# Mutating an antibody Fv against an ACT domain-containing protein

The binder covers a largely hydrophobic surface where a helix lies beside a strand and its adjoining loops. This surface belongs to an ACT domain-containing protein from Pseudonocardiaceae, and the binder is an antibody Fv.

Target sequence: MSITAFQVPAPRSSMLVRRRIATYFVGGVEQIPGLLEALGCLVHDLSVDVRDGVRESTMTCAVLIDAAEVEPLLNRLRDLTSVVSAELV

Starting design: VH: QVQLLQSGAELVRPGSSVKISCKASGYTYKYSIAHWVKQRPGQGLEWIGQIMIVYGIIHYNGNFRDKATLTADKSSSTAYMHLSSLTSEDSAVYFCARNNESVWIMHYWGQGTLVTVSA VL: DIQMTQSPASLSVSVGETVTITCRASENIKHLLIWYQQKQGKSPQLLVYAGSILADGVPSRFSGSGSGTQYSLKINSLQSEDFGSYYCQHYRWSSSTFGAGTKLEIK

Predicted complex (target, then binder):
């Protein structure tokens, strides 16, 4: 007997959480608009270290975001062509 | 303490242009965004656009793309808005605003600049 | 672009009353909702950001709530300095939209 196919929701918080994210990317300042668009959340403490063809560039920030949206956010960043990695720090 | 000081009121004729300035003092955040907001008499707030000063990265409200041009002078911590081809519809108070450490929040506001366009 | 529908357009109320102002977004805005107060002849002032977080120095009688497409600003026990106009704003990197505003007047 099956009543429904249950989707077990990920723990959902209506409360915002603060997380620090480091994004490592190839390229220079031209990549920043795309990174900011992919974040799609409130951003604090932004810092960008552009290495212009020498090494990976780094963007670090604190984000204020729904707890359930943290992993989707990291995946949006990782999906950008210029992004080498994105991680909580 | 942070203060944003805007240039003084302008009385101008149709077809002319104006340039409004907004100078920050006591402001130390490197990744500053300066926003511009229009308010016609007795009406609400309308976002014109923003400039990320350190990189010169600009976004406009589409309604203002052919009206407003945003620039900035990083060394003097001053943002500028140039309004062109003025008509009576451009008569308004224009505000500048800047973020604090929360990059997208209009935390600090200038006192406003009244622009009056009359024949 | 996202549409912000703010209501009511105006309220006539007495000191000591409690009021609620609402904003509805045309799509899920994921707490990217800000509230401003503008007193007559003055610049706007930040009240609430992220839908619910009070800005520094804002009295605790103000509160923001909501999620998804529906957000509210509540003012408990109105004081005489609270009269003026209130605006919601959806903000994101590429665009920003204000609601039409709510004028709060003395009854």
């Amino acid at each position: 007997m099956s009543i429904t196919a249950f989707q077990v929701p990920a723990p959902r918080s209506s409360m915002l959480v603060r997380r620090r994210i480091a994004t490592y990317f190839v390229g220079g300042v031209e990549q920043i608009p795309g990174l900011l668009e992919a974040l799609g959340c409130l951003v604090h403490d932004l810092s960008v270290d552009v290495r212009d063809g020498v090494r990976e560039s780094t963007m670090t920030c604190a984000v204020l975001i729904d707890a359930a949206e943290v992993e989707p956010l990291l995946n949006r960043l990782r999906d950008l062509t210029s992004v080498v990695s994105a991680e909580l720090v | 303490q942070v203060q944003l000081l805007q240039s003084g009121a302008e009385l101008v004729r149709p077809g002319s242009s104006v340039k409004i300035s907004c100078k920050a003092s006591g402001y130390t955040y490197k990744y500053s965004i300066a926003h511009w907001v229009k308010q016609r008499p007795g009406q609400g707030l309308e976002w014109i656009g923003q400039i990320m000063i350190v990189y010169g990265i600009i976004h406009y409200n589409g309604n203002f793309r052919d009206k407003a041009t945003l620039t900035a002078d990083k060394s003097s911590s001053t943002a500028y808005m140039h309004l062109s081809s003025l008509t009576s519809e451009d008569s308004a108070v224009y505000f500048c605003a800047r973020n604090n450490e929360s990059v997208w929040i209009m935390h600090y506001w200038g006192q406003g600049t009244l622009v009056t366009v009359s024949a | 672009d996202i549409q912000m529908t703010q209501s009511p357009a105006s309220l006539s109320v007495s000191v000591g009353e409690t009021v609620t102002i609402t904003c509805r977004a045309s799509e899920n805005i994921k707490h990217l909702l800000i509230w401003y107060q503008q007193k007559q002849g003055k610049s706007p002032q930040l009240l609430v950001y992220a839908g619910s977080i009070l800005a520094d120095g804002v009295p605790s009688r103000f509160s923001g709530s909501g999620s998804g497409t529906q957000y509210s600003l509540k003012i408990n026990s109105l004081q005489s300095e609270d009269f003026g106009s209130y605006y919601c704003q959806h903000y994101r990197w590429s665009s920003s939209t204000f609601g039409a505003g709510t004028k709060l007047e003395i009854k």

All structures and changes in binding described here are computed predictions, not measurements. Binder residues carry the label VH or VL, and all others belong to the target. Numbering is sequential along each chain and follows no antibody scheme. Each round is built on and compared with the reference, the best design so far.

## Round 1: VL Trp93→Tyr

Predicted binding outlook for VL Trp93→Tyr: likely neutral. Either ring in this CDR-L3 position rests against target Leu36 and Glu37, so the smaller aromatic appears to cover the helix adequately. The starting design remains the reference.

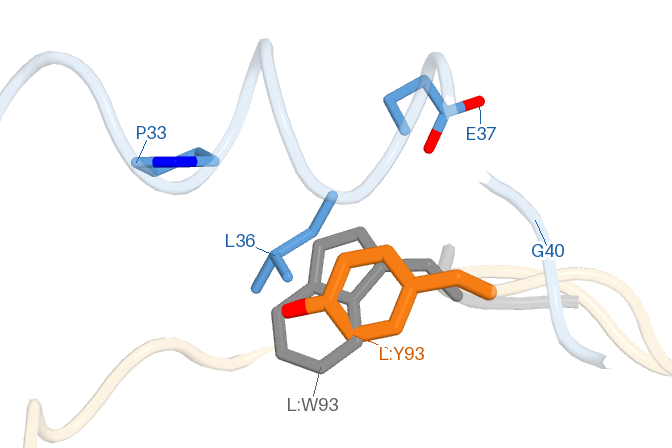
VL Trp93→Tyr beside target Pro33, Leu36 and Glu37, with the old side chain gray, the new one orange and target residues blue. Each close-up shows one of several predicted models, with close polar atoms joined by dashes; some don't hold up in repeat predictions, and the text doesn't count them.

## Round 2: VH Glu101→Gln / VL Leu32→Trp / VL Ser94→Arg

Bottom line on these mutations: poorer predicted binding. VH Gln101 keeps the backbone hydrogen bond to target Asp45. VL Trp32 extends its contact from target Cys41 to Gly40 and Leu42, and VL Arg94 replaces a hydrogen bond to target Glu37 with packing and a salt bridge. These apparent gains do not explain the decline, and the reference stands.

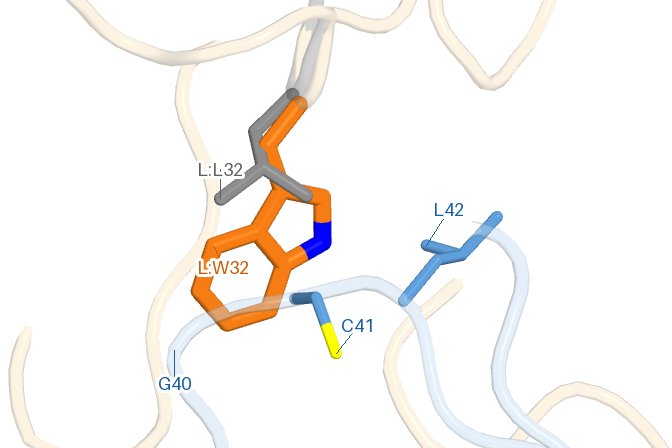
VL Leu32→Trp beside target Gly40, Cys41 and Leu42.

## Round 3: VH Ile57→Ala / VL Tyr49→Glu / VL Ser94→Tyr

When you put this set into the binder, predicted affinity falls. In the reference, VH Ile57 covers target Ile32 and Pro33, VL Tyr49 meets Leu42, and VL Ser94 hydrogen-bonds to Glu37. Lost hydrophobic cover may contribute, but the variant cannot be placed reliably. It is dropped.

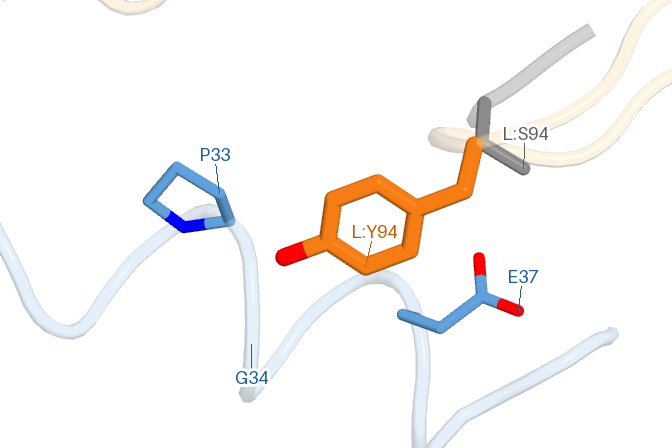
VL Ser94→Tyr beside target Pro33, Gly34 and Glu37.

## Round 4: VH Tyr55→Phe

Predicted binding outlook for VH Tyr55→Phe: likely positive. This CDR-H2 ring keeps its contacts with target Val29 and Ile32 and now also reaches Val48. Removing the polar hydroxyl probably lets it settle among these aliphatic side chains, between helix and strand. The variant becomes the reference.

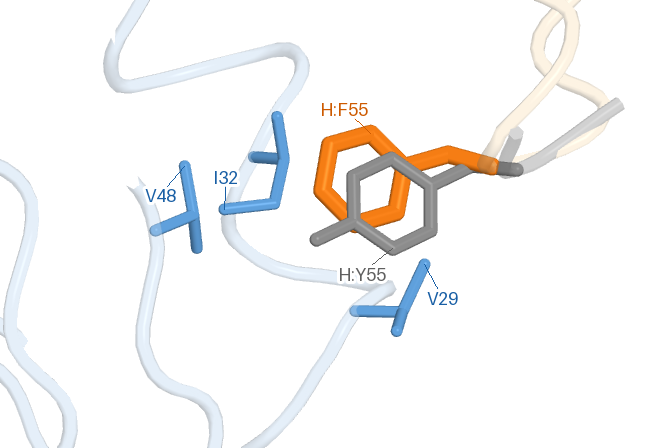
VH Tyr55→Phe beside target Val29, Ile32 and Val48.

## Round 5: VH Tyr31→Asn / VL Arg92→Thr / VL Trp93→Tyr

Bottom line on this combination: predicted binding essentially unaffected. VH Tyr31 lies along target Leu46, Ser47 and Val48 and hydrogen-bonds to the Val48 backbone, whereas asparagine only bonds to the Leu46 backbone. VL Thr92 loses a marginal contact with target Glu37, and VL Tyr93 keeps the helix packing without tryptophan's hydrogen bond to the Pro33 backbone.

Elsewhere, new packing against target Val29, Leu46 and Val50 may offset the losses, which include a salt bridge from VL Lys30 to target Glu69. The reference is unchanged.

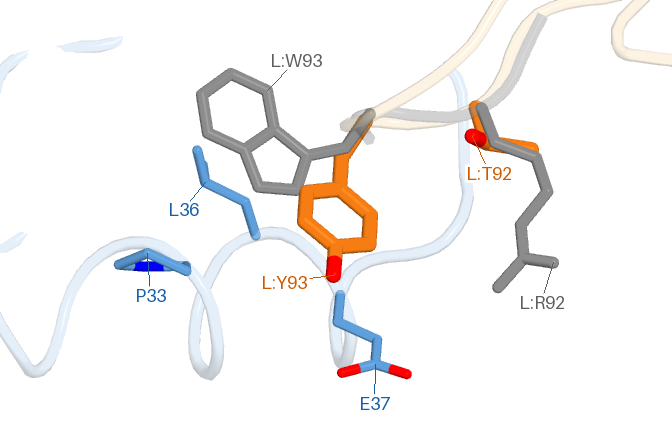
VL Trp93→Tyr / VL Arg92→Thr beside target Pro33, Leu36 and Glu37.

## Round 6: VL Ile53→Thr

With VL Ile53→Thr in the binder, computed affinity falls. The CDR-L2 isoleucine only grazes target Leu16 and Leu64, and threonine makes no lasting contact. Even this light hydrophobic cover may be useful, and isoleucine stays.

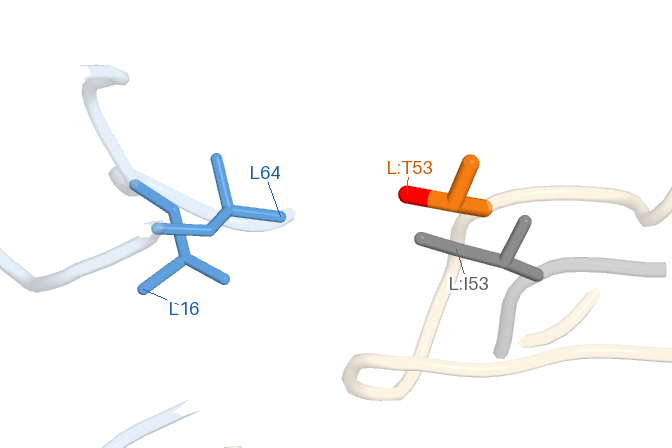
VL Ile53→Thr beside target Leu16 and Leu64.

## Round 7: VH Tyr31→Phe / VH Trp104→Leu / VL Leu32→Val

Predicted binding outlook for this set: likely strongly negative. In the reference, VH Tyr31 follows target Leu46 to Val48, VH Trp104 spans Leu36 and Val43, and VL Leu32 covers Cys41 and Leu42. Trimming all three may leave gaps, but without a dependable model of the complex the cause is unresolved. None is kept.

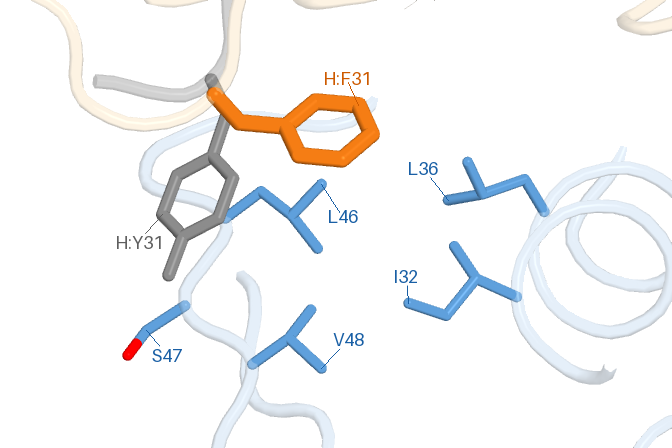
VH Tyr31→Phe beside target Leu46, Ser47 and Val48.

## Round 8: VH Phe55→Tyr / VH Ile105→Tyr / VL Trp93→Thr

Bottom line on these mutations: much poorer predicted binding. They restore the hydroxyl near target Val29 and Ile32, enlarge the side chain facing Leu42, and remove the ring over Pro33, Leu36 and Glu37. Each could disturb nonpolar packing, although the new contacts are too uncertain to read. The reference stands.

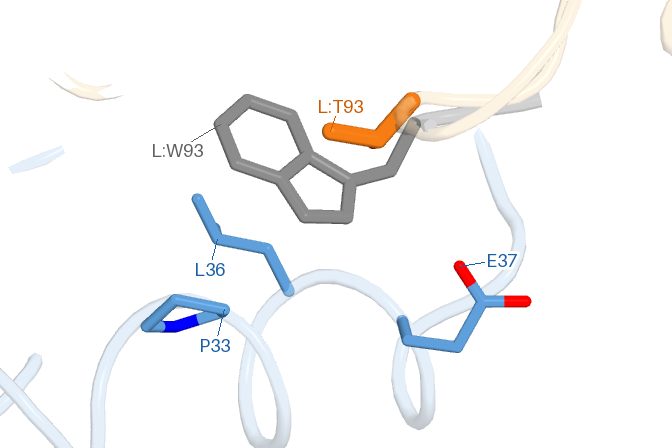
VL Trp93→Thr, laid onto the earlier design's pose, beside target Pro33, Leu36 and Glu37.

## Round 9: VH Trp104→Leu / VL Tyr49→Met / VL Ala50→Phe

When you put these into the binder, predicted affinity falls sharply. VH Leu104 retains target Val43 but loses Leu36, and VL Met49 loses Leu42. VL Phe50 presses against target Leu42, His44 and Leu64, where alanine made only glancing contacts.

The hydrogen bonds from VH Ser102 to target His44 and from VH Val103 to Val43 also disappear, suggesting that CDR-H3 loosens from the strand. The set is discarded.

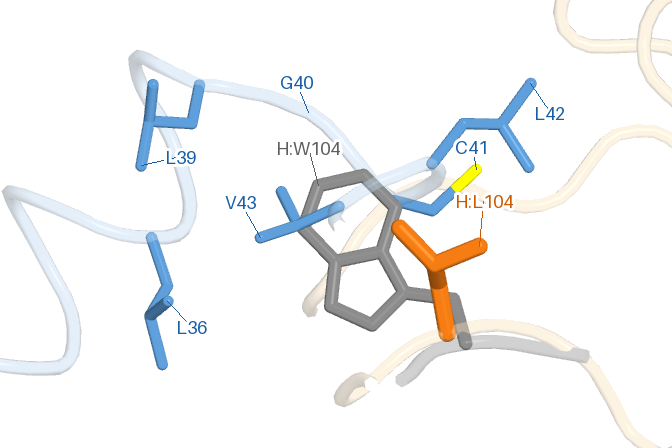
VH Trp104→Leu beside target Leu36, Cys41, Leu42 and Val43.

## Round 10: VH Phe55→Tyr / VL Leu32→Ile / VL Ser94→Phe

Modelled binding outlook for this combination: likely negative. VH Tyr55 loses target Val48, VL Ile32 keeps Cys41 and Leu42, and VL Phe94 trades the Glu37 hydrogen bond for packing. VH Ile105 also leaves target Leu42. Reversing round 4 probably accounts for part of the decline, and the reference is retained.

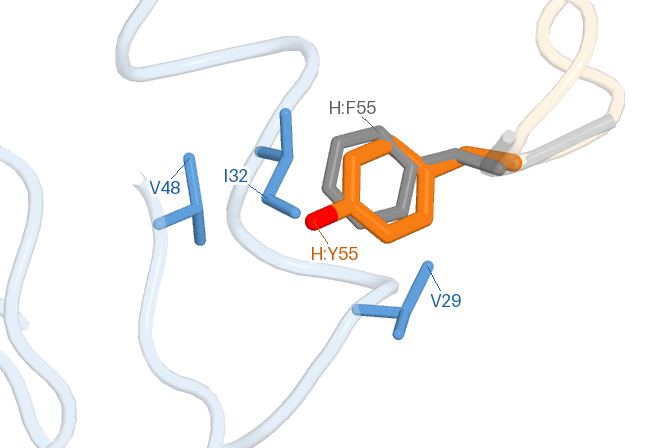
VH Phe55→Tyr beside target Val29, Ile32 and Val48.

## Round 11: VL Ala50→Ile

Bottom line on VL Ala50→Ile: much poorer predicted binding. Isoleucine sits against target Leu16, Leu42 and Leu64, which alanine merely brushes, while VH Met52 loses target Leu36. The chemistry looks suitable, but a branched side chain may act as a wedge here, disturbing the fit elsewhere. Alanine stays.

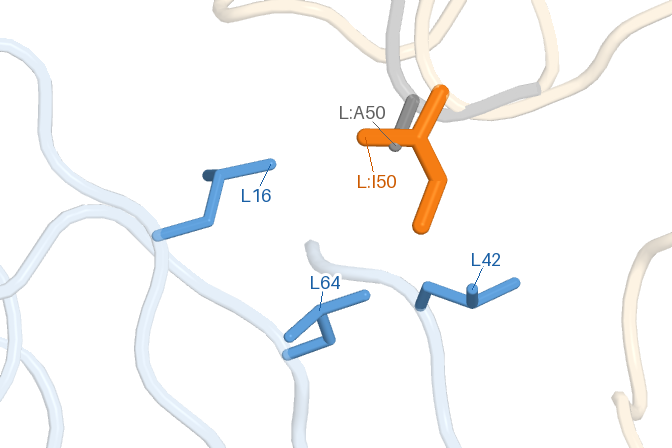
VL Ala50→Ile beside target Leu16, Leu42 and Leu64.

## Round 12: VH Tyr31→Asn / VL Trp93→Tyr / VL Ser94→Gly

When you put this set into the binder, predicted affinity rises. VH Asn31 covers less surface than tyrosine but retains target Leu46 and the hydrogen bond to the Val48 backbone. VL Tyr93 keeps the helix packing without the bond to target Pro33, and VL Gly94 gives up the bond to Glu37. VH Phe55, VH Ile57 and VH Val103 gain target Val50, Val29 and Leu46, respectively, while VL Lys30 loses its Glu69 salt bridge.

Closer hydrophobic seating may outweigh the polar losses. However, round 5 shares two mutations and these packing gains without improving, so the difference may lie in introducing VL Gly94 or retaining VL Arg92. All three mutations enter the reference.

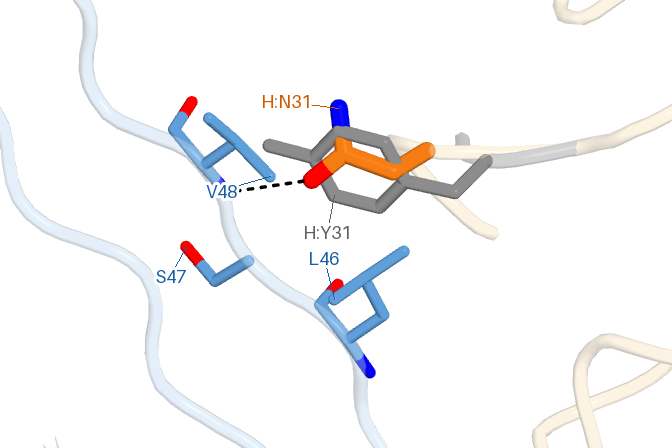
VH Tyr31→Asn beside target Leu46, Ser47 and Val48.

## Round 13: VL Leu32→Val / VL Tyr49→Val / VL Tyr91→Lys

Predicted binding outlook for these mutations: likely strongly negative. VL Val32 still meets target Cys41, but both tyrosines' contacts with Leu42 vanish and the binder shifts position. Removing the aromatic walls around that leucine is a plausible cause. The reference stands.

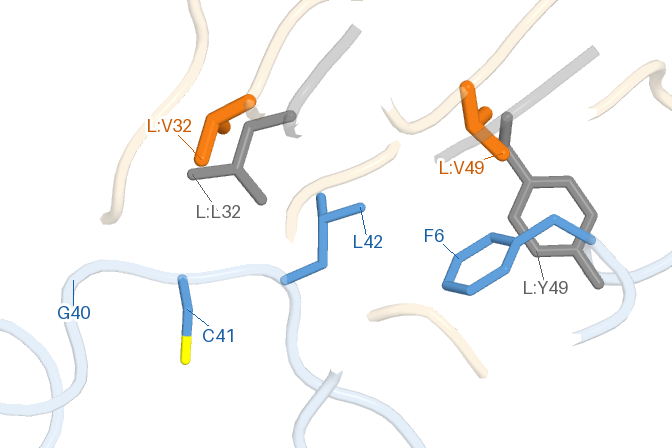
VL Leu32→Val / VL Tyr49→Val beside target Gly40, Cys41 and Leu42.

## Round 14: VH Trp104→Met

Bottom line on VH Trp104→Met: poorer predicted binding. Tryptophan contacts target Leu36, Leu42 and Val43 and hydrogen-bonds to the Cys41 backbone. Methionine instead meets Val43 and Leu46, with a backbone bond to Val43, while VH Val103 loses target Leu46. A flexible chain seems unable to bridge helix and strand as the broad indole does. Tryptophan stays.

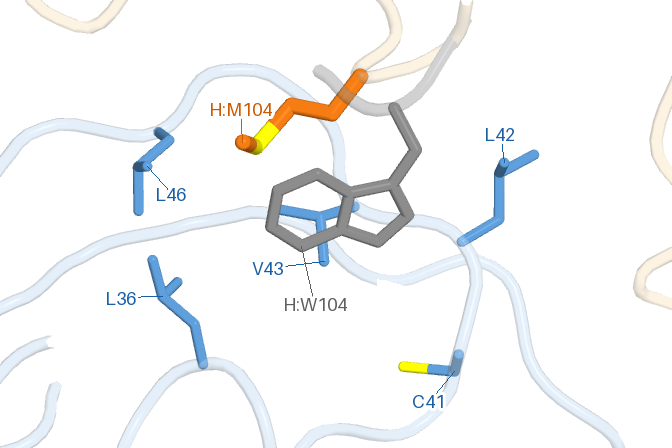
VH Trp104→Met beside target Leu36, Cys41, Val43 and Leu46.

## Round 15: VH Trp104→Met / VL His31→Leu / VL Tyr93→Asn

With this combination in the binder, computed affinity falls steeply. It repeats the unfavorable methionine, replaces the histidine against target Leu16, and removes the ring over Pro33, Leu36 and Glu37. No trustworthy binding geometry emerges, but the larger drop than in round 14 suggests that the VL mutations add a cost. None is carried forward.

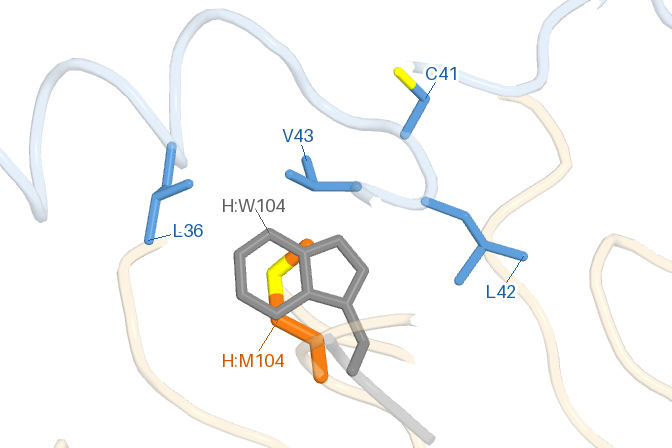
VH Trp104→Met beside target Leu36, Cys41, Leu42 and Val43.

## Round 16: VH Ile57→Met

Predicted binding outlook for VH Ile57→Met: likely strongly negative. Methionine keeps target Ile32 and Pro33 but loses Val29. Since both side chains are hydrophobic, isoleucine's compact, branched shape probably matters against this helix. It remains in the reference.

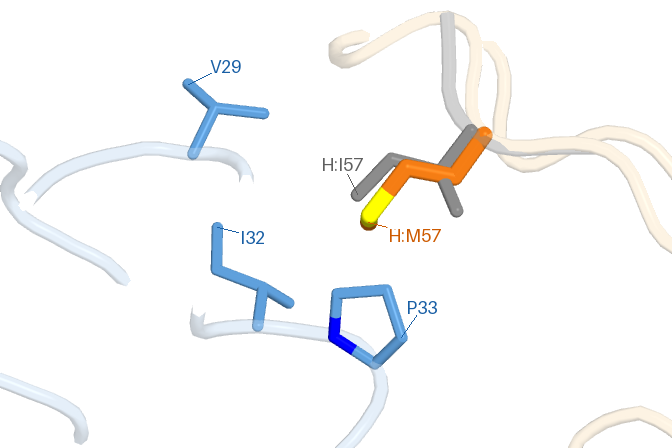
VH Ile57→Met beside target Val29, Ile32 and Pro33.

## Round 17: VH Ile57→Met / VH Trp104→Phe / VL His31→Thr

Bottom line on this set: much poorer predicted binding. VH Met57 is already costly alone, VH Phe104 lacks the indole nitrogen that could bond to target Cys41, and VL Thr31 offers less surface toward Leu16. The variant's placement is uncertain, so these contributions cannot be separated. The set is dropped.

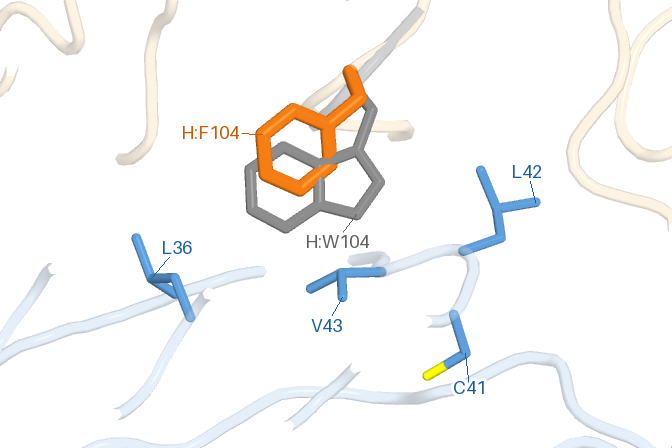
VH Trp104→Phe, laid onto the earlier design's pose, beside target Leu36, Cys41, Leu42 and Val43.

## Round 18: VH Ile33→Leu

When you put VH Ile33→Leu into the binder, predicted affinity holds. Neither side chain at this CDR-H1 position consistently touches the target, which probably explains the tolerance. The reference is unchanged.

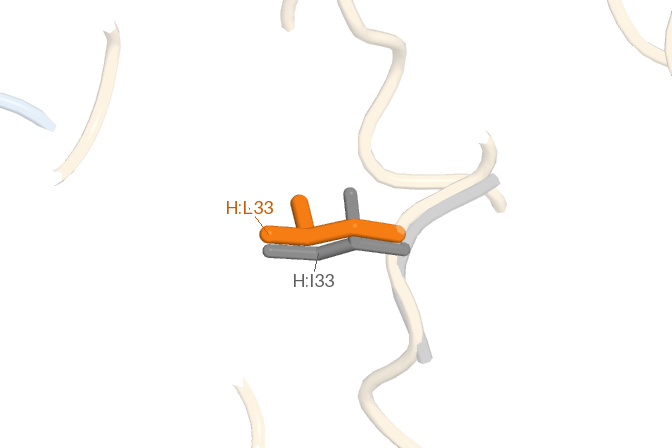
VH Ile33→Leu, with no target residue close enough to be drawn.

## The resulting design

The best design comes from round 12 and carries VH Tyr31→Asn / VH Tyr55→Phe / VL Trp93→Tyr / VL Ser94→Gly. It is predicted to bind far better than the start, with moderate confidence in the modelled interface.

Final sequence: VH: QVQLLQSGAELVRPGSSVKISCKASGYTYKNSIAHWVKQRPGQGLEWIGQIMIVFGIIHYNGNFRDKATLTADKSSSTAYMHLSSLTSEDSAVYFCARNNESVWIMHYWGQGTLVTVSA VL: DIQMTQSPASLSVSVGETVTITCRASENIKHLLIWYQQKQGKSPQLLVYAGSILADGVPSRFSGSGSGTQYSLKINSLQSEDFGSYYCQHYRYGSSTFGAGTKLEIK

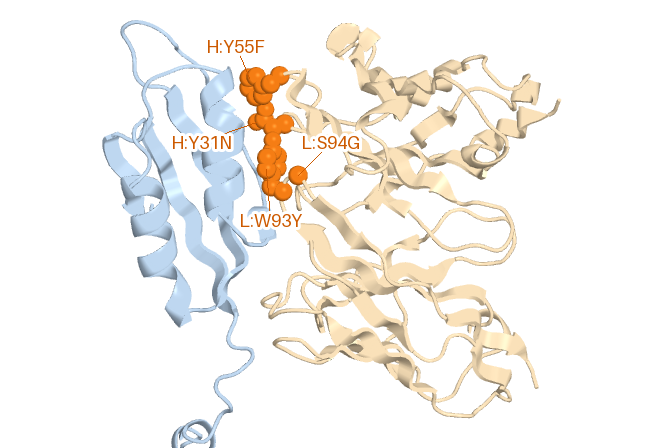
The final complex, with the target pale blue, the binder pale orange and side chains that differ from the start as orange spheres.

## What this target wants from a binder

The predictions favor closely fitted hydrophobic side chains around a hydrogen-bonded core. VH Glu101 and VH Val103 pair with the target backbone at Asp45 and Val43, VH Ser102 bonds to His44, and VH Trp104 links strand to helix. The target patch around Val29 and Ile32 prefers a nonpolar ring at VH 55 and branched isoleucine at VH 57. Asparagine can supply the hydrogen bond at VH 31.

On VL, the favored design keeps an aromatic at 93, tyrosines at 49 and 91 around target Leu42, a small residue at 50 and a hydrophobic one at 53. Support for the two tyrosines, and for glycine at VL 94, comes only from combined mutations.

The predictions argue against bulk at VL 50, methionine at VH 57 or VH 104, and, more tentatively, large side chains at VL 94. Added contacts appear useful only when the rest of the interface stays seated.